The target is a thioredoxin family protein from Mycoplasma sp. Ms02.

Target sequence: MIKEANEINVDVELSTGRKVLVFYANWCGNCNMYKPVLEEYSAKSGVDVIRANIDTEKELVKQFEVQSIPATFIFENGRRVKNFLGYKPLSELETLNPVEACDICNLAIECYCKQC

Starting nanobody, numbered sequentially along the chain: QVQLQESGGGLVQAGGSLRLSCAASGSVSSIYRMGWYRQAPGKEREFVAGIISESYIDYADSVKGRFTISRDNAKNTVYLQMNSLKPEDTAVYYCAVERYPDGGPVNIFRPNYNYWGQGTQVTVSS

Predicted structure:
């Protein structure tokens, strides 16, 4: 399910579980192509997707230091764990699991952590 | 793959107005930023105005309050309304657009114009 973010709801919407925040604009062609992919991802995974329109949510753009769109931020229990720019196909979204392996691998000399 | 055609230039007396137009054609589906630059004889090309949307517009300090940029997305056309023209505004005015490949991000604040028009002359007499 995709919801629209604003200053009032964003902290609550991102506070629990795995959440995906995406910055977009209606004039952004690549963002418009991304929307049905995000809808399918949310339906299949049960992960909530929250979108912020950069034309109306100027304070969120500033807070997240967004310079380019689409911009995606992944949260686990209120903590930002990953972010990336650009369109991702569904197959790549489905591989963006949290970094549980990185939590296990905390000795940088001897461990290689993937995708933190 | 994008072609740009400026129009609306000409000769005008100081204090007058002109409206420049620039129509984009070809592979226009990914155009997100449109803008205007100008170049006076013997000078480097300089930024005048840029637009992504009504919420993301930028102007050079020298033209703020006098020039207004706008766009018509149905026509893939950008406009520059130039009021209170000065002899210092005399230049060739260039239309520019920025597009990216499908799937890539677009930068909101740092322009990187990919396509340029051939320019239209604006001459402001005293």
């Amino acid at each position: 399910m995709i919801k629209e973010a604003n200053e009032i709801n964003v902290d609550v919407e991102l506070s629990t579980g795995r959440k995906v925040l995406v910055f977009y604009a209606n004039w952004c062609g690549n963002c418009n192509m991304y929307k049905p992919v995000l809808e399918e991802y949310s339906a299949k995974s049960g992960v909530d997707v929250i979108r912020a329109n950069i034309d109306t949510e100027k304070e969120l753009v500033k807070q997240f230091e967004v310079q380019s769109i689409p911009a995606t931020f992944i949260f686990e229990n209120g903590r930002r764990v990953k972010n990336f720019l650009g369109y991702k196909p569904l197959s790549e979204l489905e591989t963006l699991n949290p970094v549980e392996a990185c939590d296990i691998c905390n000795l940088a000399i001897e461990c290689y952590c993937k995708q933190c | 793959q994008v072609q740009l055609q400026e129009s609306g230039g000409g000769l005008v007396q100081a204090g007058g107005s002109l409206r420049l137009s620039c129509a984009a054609s070809g592979s226009v589906s990914s155009i997100y930023r449109m803008g205007w630059y100008r170049q006076a004889p013997g000078k480097e090309r300089e930024f005048v105005a840029g637009i992504i949307s009504e919420s993301y517009i930028d102007y050079a300090d020298s033209v703020k309050g006098r020039f207004t940029i706008s766009r018509d997305n149905a026509k893939n056309t950008v406009y520059l309304q130039m009021n209170s023209l000065k002899p210092e505004d005399t230049a060739v005015y260039y239309c520019a657009v920025e597009r990216y490949p499908d799937g890539g991000p677009v930068n909101i604040f740092r322009p990187n114009y990919n396509y340029w028009g051939q320019g239209t002359q604006v001459t402001v007499s005293s």

Every structure and every statement about binding here comes from computation rather than experimental measurement.

## Step 1: G104->K

The replacement G104->K, in the nanobody's CDR3, left predicted binding essentially unchanged. G104 had hydrogen bonded to target N30 through its backbone, and lysine kept that bond without adding a contact. A main-chain interaction can survive a very different side chain, provided there is room for it. The starting design remained the current lead.

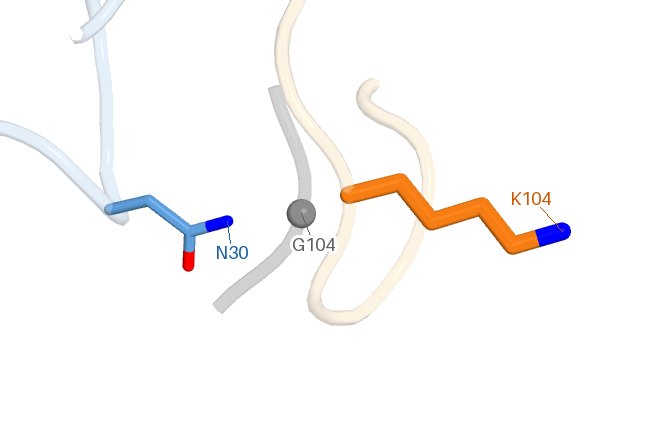
G104->K beside target N30, with the old side chain in gray, the new one in orange and the target in blue. Throughout, dashed lines are the polar contacts of just the one model drawn; only those that persist from model to model count as bonds in the text.

## Step 2: Y32->I and Y56->F

Together, Y32->I in CDR1 and Y56->F in CDR2 were predicted to impair binding. Y32 had rested against target W27, while Y56 had hydrogen bonded to the backbone of target I54 and packed against I54, D55 and K58. The variant could not be placed reliably on the target. Isoleucine lacks a flat aromatic face and phenylalanine lacks the tyrosine hydroxyl, so either could have been responsible. Both were discarded.

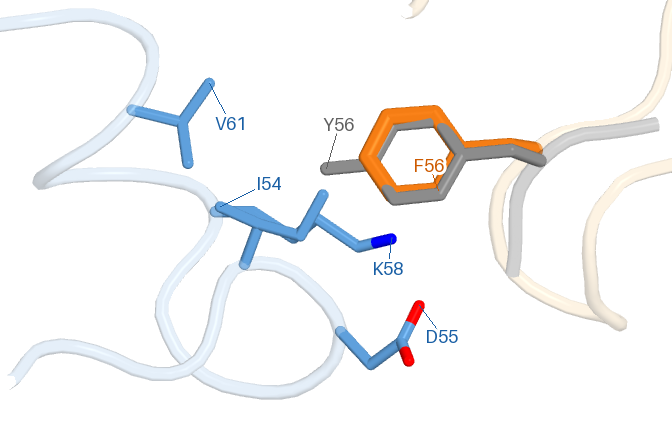
Y56->F with target I54, D55, K58 and V61.

## Step 3: S53->R

S53->R in CDR2 was computed to be strongly unfavorable. The serine had formed a hydrogen bond with target D55, and with arginine there the complex had no dependable arrangement. A positive charge near an aspartate looks attractive, but arginine probably needed far more room than this short-range bond allowed. Serine stayed.

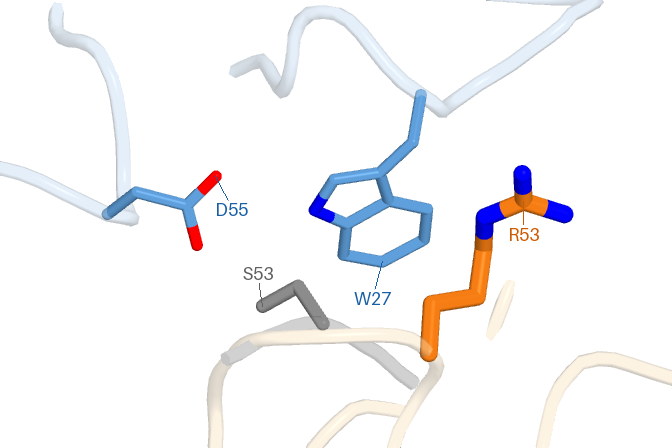
S53->R near target W27 and D55.

## Step 4: S55->A

The CDR2 replacement S55->A was predicted to improve binding. The nanobody's S55 had packed against target D55, hydrogen bonded to that residue's backbone, and used its own backbone to bond with target K58. Alanine gave up the bond to D55 and kept the other interactions. Perhaps the hydroxyl's bond had not repaid the cost of stripping away its water, so that a methyl group suited the spot better. This variant became the current lead.

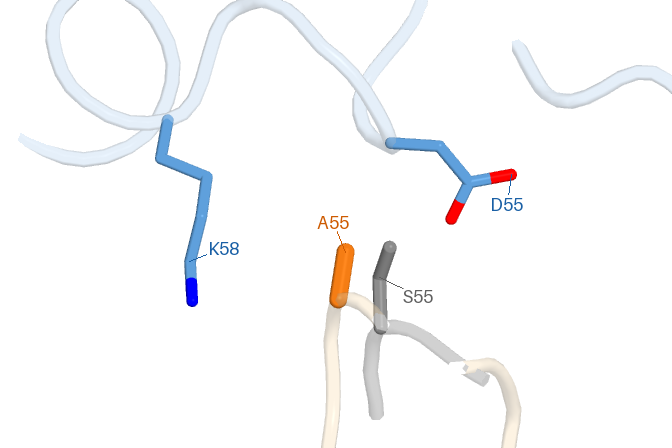
S55->A against target D55 and K58.

## Step 5: N107->S

Shortening a CDR3 side chain with N107->S was computed to be unfavorable. In the current lead, N107 hydrogen bonded to target S68, whereas serine only grazed Q67 and S68. Elsewhere in the loop, I108 gained contact with target V66, but Y100 lost its hold on target W27 and C28. Serine was probably too short to stand in for the amide, and the loop appeared to shift as a result. Asparagine was retained.

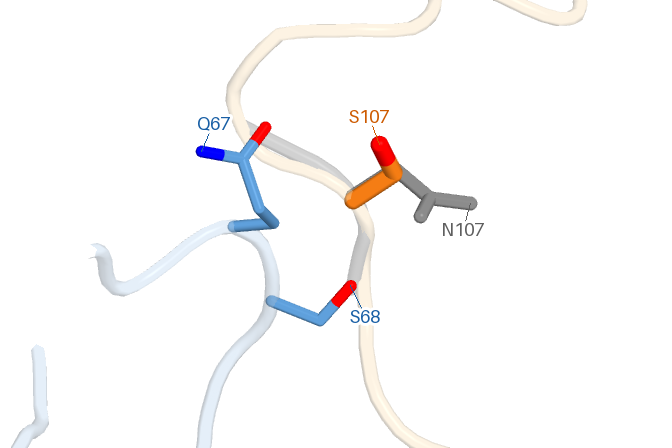
N107->S alongside target Q67 and S68.

## Step 6: Y56->E and I108->L

Predicted binding was greatly impaired by Y56->E in CDR2 combined with I108->L in CDR3. Both original residues had packed on target I54. Y56 had also bonded to its backbone and touched K58, while I108 had lain along target Q67 and S68, with a main-chain hydrogen bond to Q67. No trustworthy model of the complex emerged. Glutamate put a charge beside a hydrophobic patch, and leucine moved the side-chain branch point, but their effects could not be separated. Neither was kept.

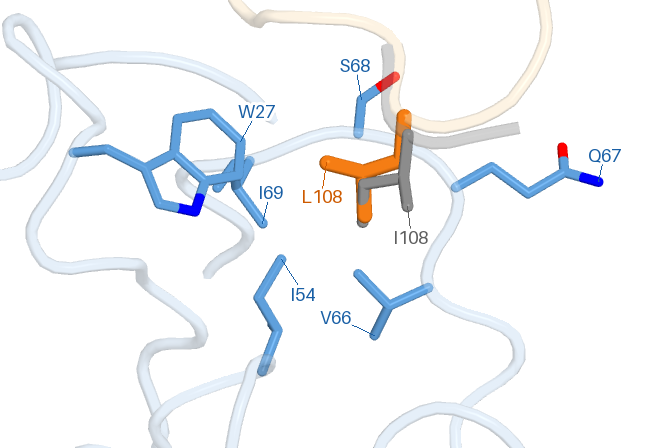
I108->L among target W27, I54, V66, Q67, S68 and I69.

## Step 7: Y100->T

Y100->T in CDR3 was predicted to impair binding. The tyrosine had hydrogen bonded to the backbone of target W27 and packed against C28, while threonine made no lasting contact. The nanobody's Y32 picked up C28 and its G103 backbone bonded to N30, but V106 lost its packing on W27, and both N107 and I108 lost their contacts with S68. That wider loosening of CDR3 may have mattered more than the tyrosine's own contacts. The current lead stood.

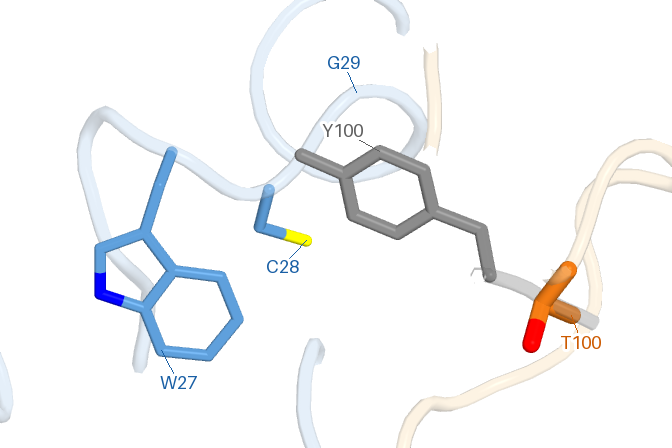
Y100->T near target W27, C28 and G29.

## Step 8: D102->P

Another CDR3 replacement, D102->P, was computed to be unfavorable. Neither aspartate nor proline touched the target consistently, so direct contacts did not explain the result. I108 did lose its packing on target S68, which suggested that proline's restricted backbone had altered the loop at a distance. D102 stayed.

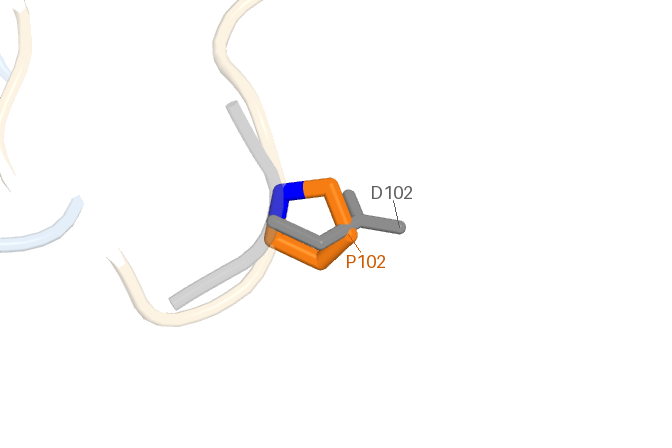
D102->P, with no target residue close enough to be drawn.

## Step 9: V106->I

With V106->I in CDR3, the model predicted severely impaired binding. V106 had packed against target W27 and formed a backbone-to-backbone hydrogen bond with I69. Isoleucine adds just one carbon, yet the variant had no reliable bound position. The likely reason was a snug site, where a longer side chain could not sit comfortably while the backbone paired with the target. Valine was kept.

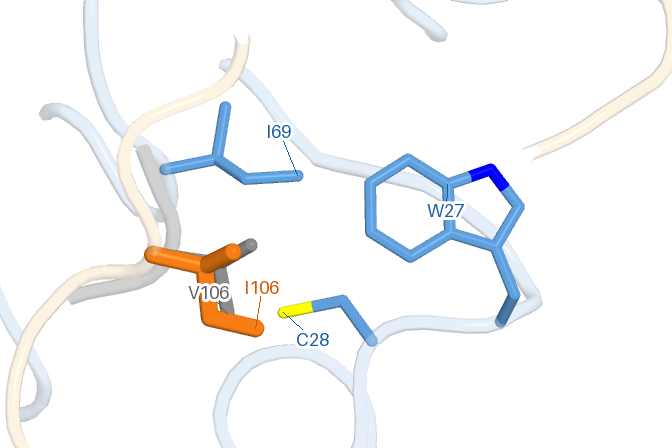
V106->I among target W27, C28 and I69.

## Step 10: P105->G

Next door in CDR3, P105->G was computed to be highly unfavorable. The proline ring had lain against target S68, L85 and G86, and the glycine variant could not be docked with confidence. Glycine removed that packing surface and freed the backbone just ahead of V106, so the loop may have lost both contact and shape. The replacement was dropped.

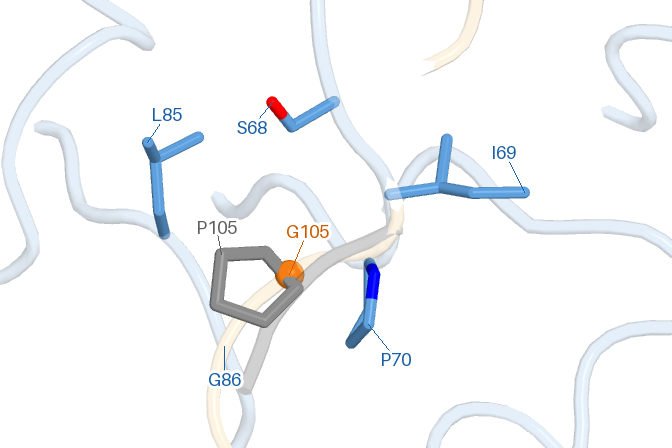
P105->G with target S68, I69, P70, L85 and G86.

## Step 11: Y100->L and G103->H

The CDR3 pair Y100->L and G103->H was predicted to improve binding. Leucine exchanged the tyrosine's backbone bond to target W27 and contact with C28 for packing on W27 itself. Histidine, like the glycine before it, only brushed target N30, and the bond from N107 to target S68 disappeared. Nonpolar contact with the tryptophan might have helped, as might a less flexible residue at 103, but neither could be credited alone. Both entered the current lead.

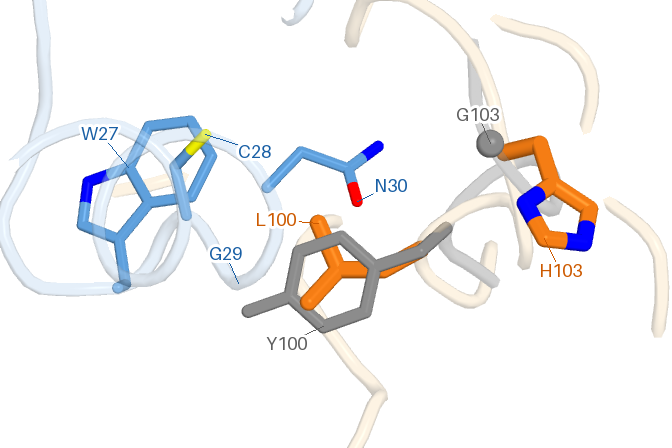
Y100->L and G103->H near target W27, C28, G29 and N30.

## Step 12: I108->R and F109->R

Introducing I108->R and F109->R into CDR3 was computed to be very unfavorable. I108 had packed on target I54, Q67 and S68 and paired with the Q67 backbone, while F109 had covered target V61 and Q67. The variant found no convincing position on the target. Adjacent positive charges were probably a poor match for this largely nonpolar surface, though the share of each was unknown. The current lead was unchanged.

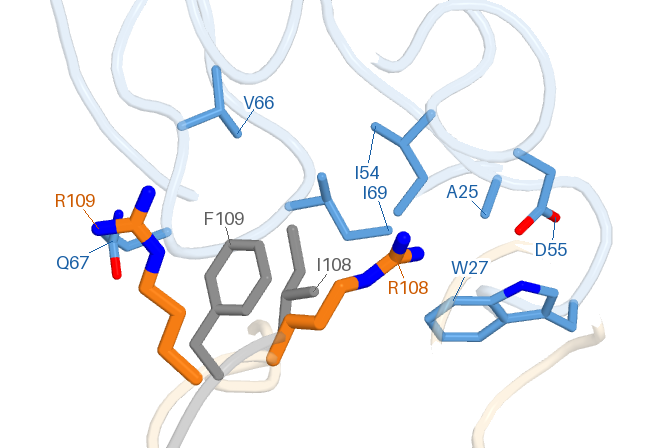
I108->R and F109->R, laid onto the earlier design's pose, with target residues including W27, I54, V66, Q67 and I69.

## Step 13: Y56->H

On its own, Y56->H in CDR2 was predicted to impair binding sharply. The tyrosine had packed on target I54 and hydrogen bonded to its backbone, and with histidine the bound arrangement became uncertain. Histidine is aromatic and can form hydrogen bonds, but it is shorter and more polar, so it probably could not do both jobs. This fitted the earlier paired losses involving phenylalanine and glutamate, and tyrosine stayed.

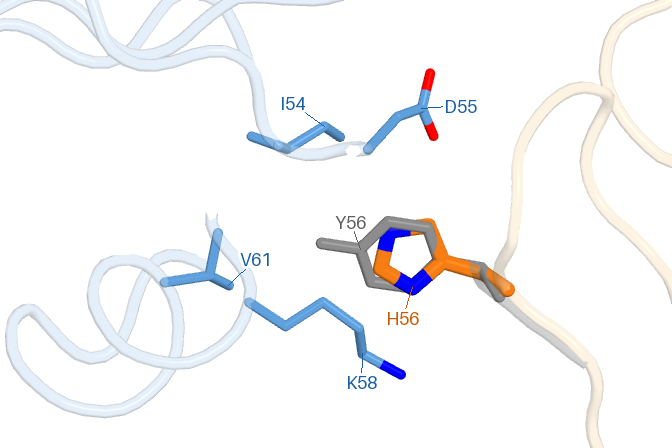
Y56->H, laid onto the earlier design's pose, with target I54, D55, K58 and V61.

## Step 14: L100->V and G104->E

L100->V with G104->E, both in CDR3, was computed to be favorable. Each position actually lost contact: valine no longer packed on target W27, and glutamate only skimmed N30, where the glycine backbone had formed a hydrogen bond. The gains lay elsewhere, as the nanobody's D102 packed on target G29 and paired with the N30 backbone, and Y56 regained contact with target K58.

The loop seemed to have settled differently, although neither replacement was isolated. Since valine touched the target no more than the similarly shaped threonine had, position 100 may have acted mainly through loop shape and its neighbors. Both replacements were carried forward.

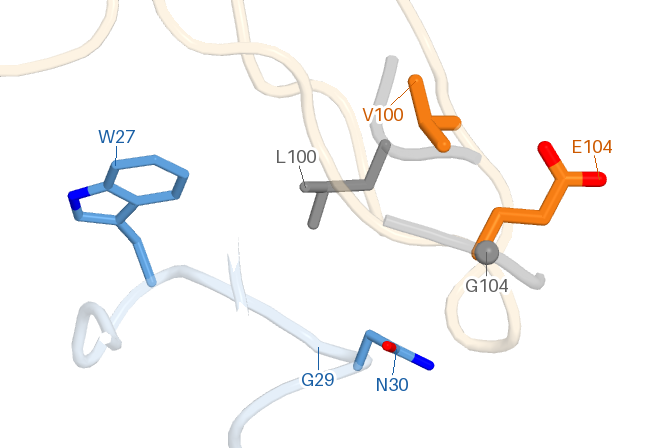
L100->V and G104->E near target W27, G29 and N30.

## Step 15: I52->L

Binding was predicted to improve with I52->L in CDR2. Both isomers packed against target W27, but with leucine the neighboring S53 also reached W27, and I108 extended its packing to target V66 and I69. H103 lost a backbone hydrogen bond to target N30. Moving the branch away from the main chain may have let both loops close more tightly around the tryptophan and the hydrophobic surface beside it. This became the current lead.

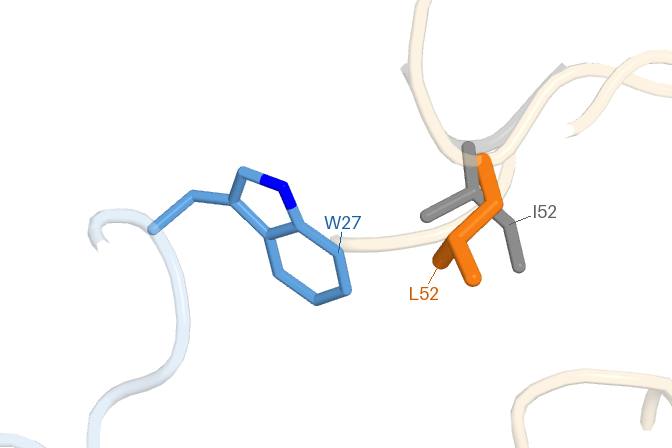
I52->L against target W27.

## Step 16: V106->Q and F109->M

The CDR3 replacements V106->Q and F109->M were together computed to be strongly unfavorable. Glutamine preserved the packing on target W27 and the backbone bond to I69, while methionine kept target Q67 but lost V61. H103 gained contact with target M33, E104 a backbone bond to N30, and P105 packing on L85. Meanwhile D102 lost its bond to N30, and N107 and I108 lost their contacts with S68.

A longer, polar side chain at 106 may have strained the site that had also rejected isoleucine, or uncovering V61 may have been costly. Neither replacement was adopted.

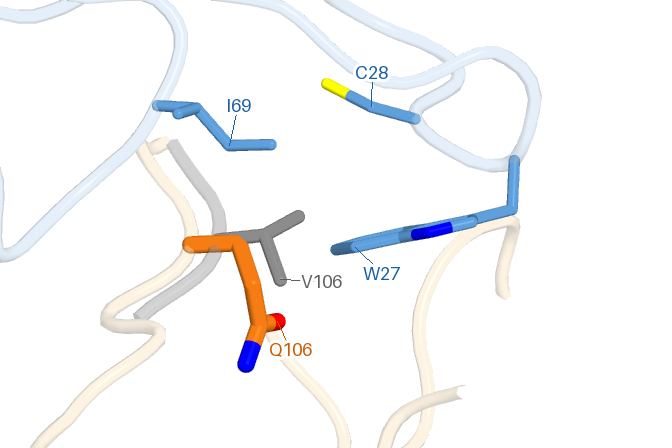
V106->Q among target W27, C28 and I69.

## What the predictions favor

The best design was the lead from step 15, carrying I52->L, S55->A, Y100->V, G103->H and G104->E. It was predicted to bind far better than the starting nanobody, with a confidently modelled interface.

Final sequence: QVQLQESGGGLVQAGGSLRLSCAASGSVSSIYRMGWYRQAPGKEREFVAGILSEAYIDYADSVKGRFTISRDNAKNTVYLQMNSLKPEDTAVYYCAVERVPDHEPVNIFRPNYNYWGQGTQVTVSS

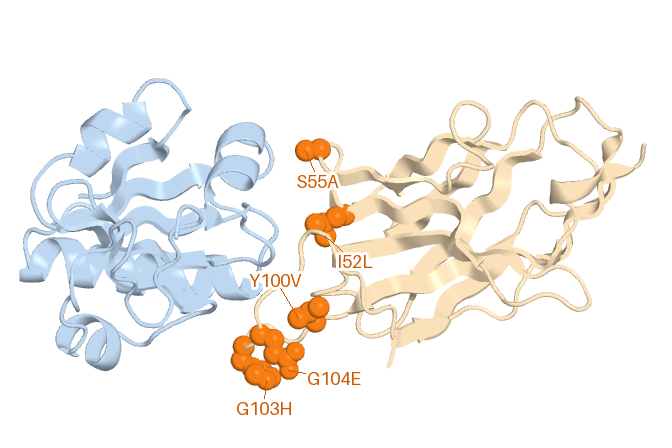
The final complex, with the target in pale blue, the nanobody in pale orange and the side chains that differ from the start as orange spheres.

The predictions favor a binder that surrounds target W27 with closely fitting side chains, here Y32, L52, S53 and V106. They also favor main-chain pairing from binder positions 106 and 108 to target I69 and Q67, with valine at 106, proline before it, and asparagine at 107 to reach target S68. The neighboring patch of target I54, V61 and V66 appears to want hydrophobic cover, supplied by I108, F109 and Y56, with the tyrosine also bonding to the I54 backbone. Beside target D55, small residues are preferred: serine at 53 for its hydrogen bond and alanine at 55. Binder positions 100, 103 and 104 allow more variety, though the combination seems to matter.

The changes to avoid, by these predictions, are a bulky residue at 53, a longer side chain at 106, loss of the tyrosine at 56, proline at 102, glycine at 105, and charged residues over the hydrophobic patch.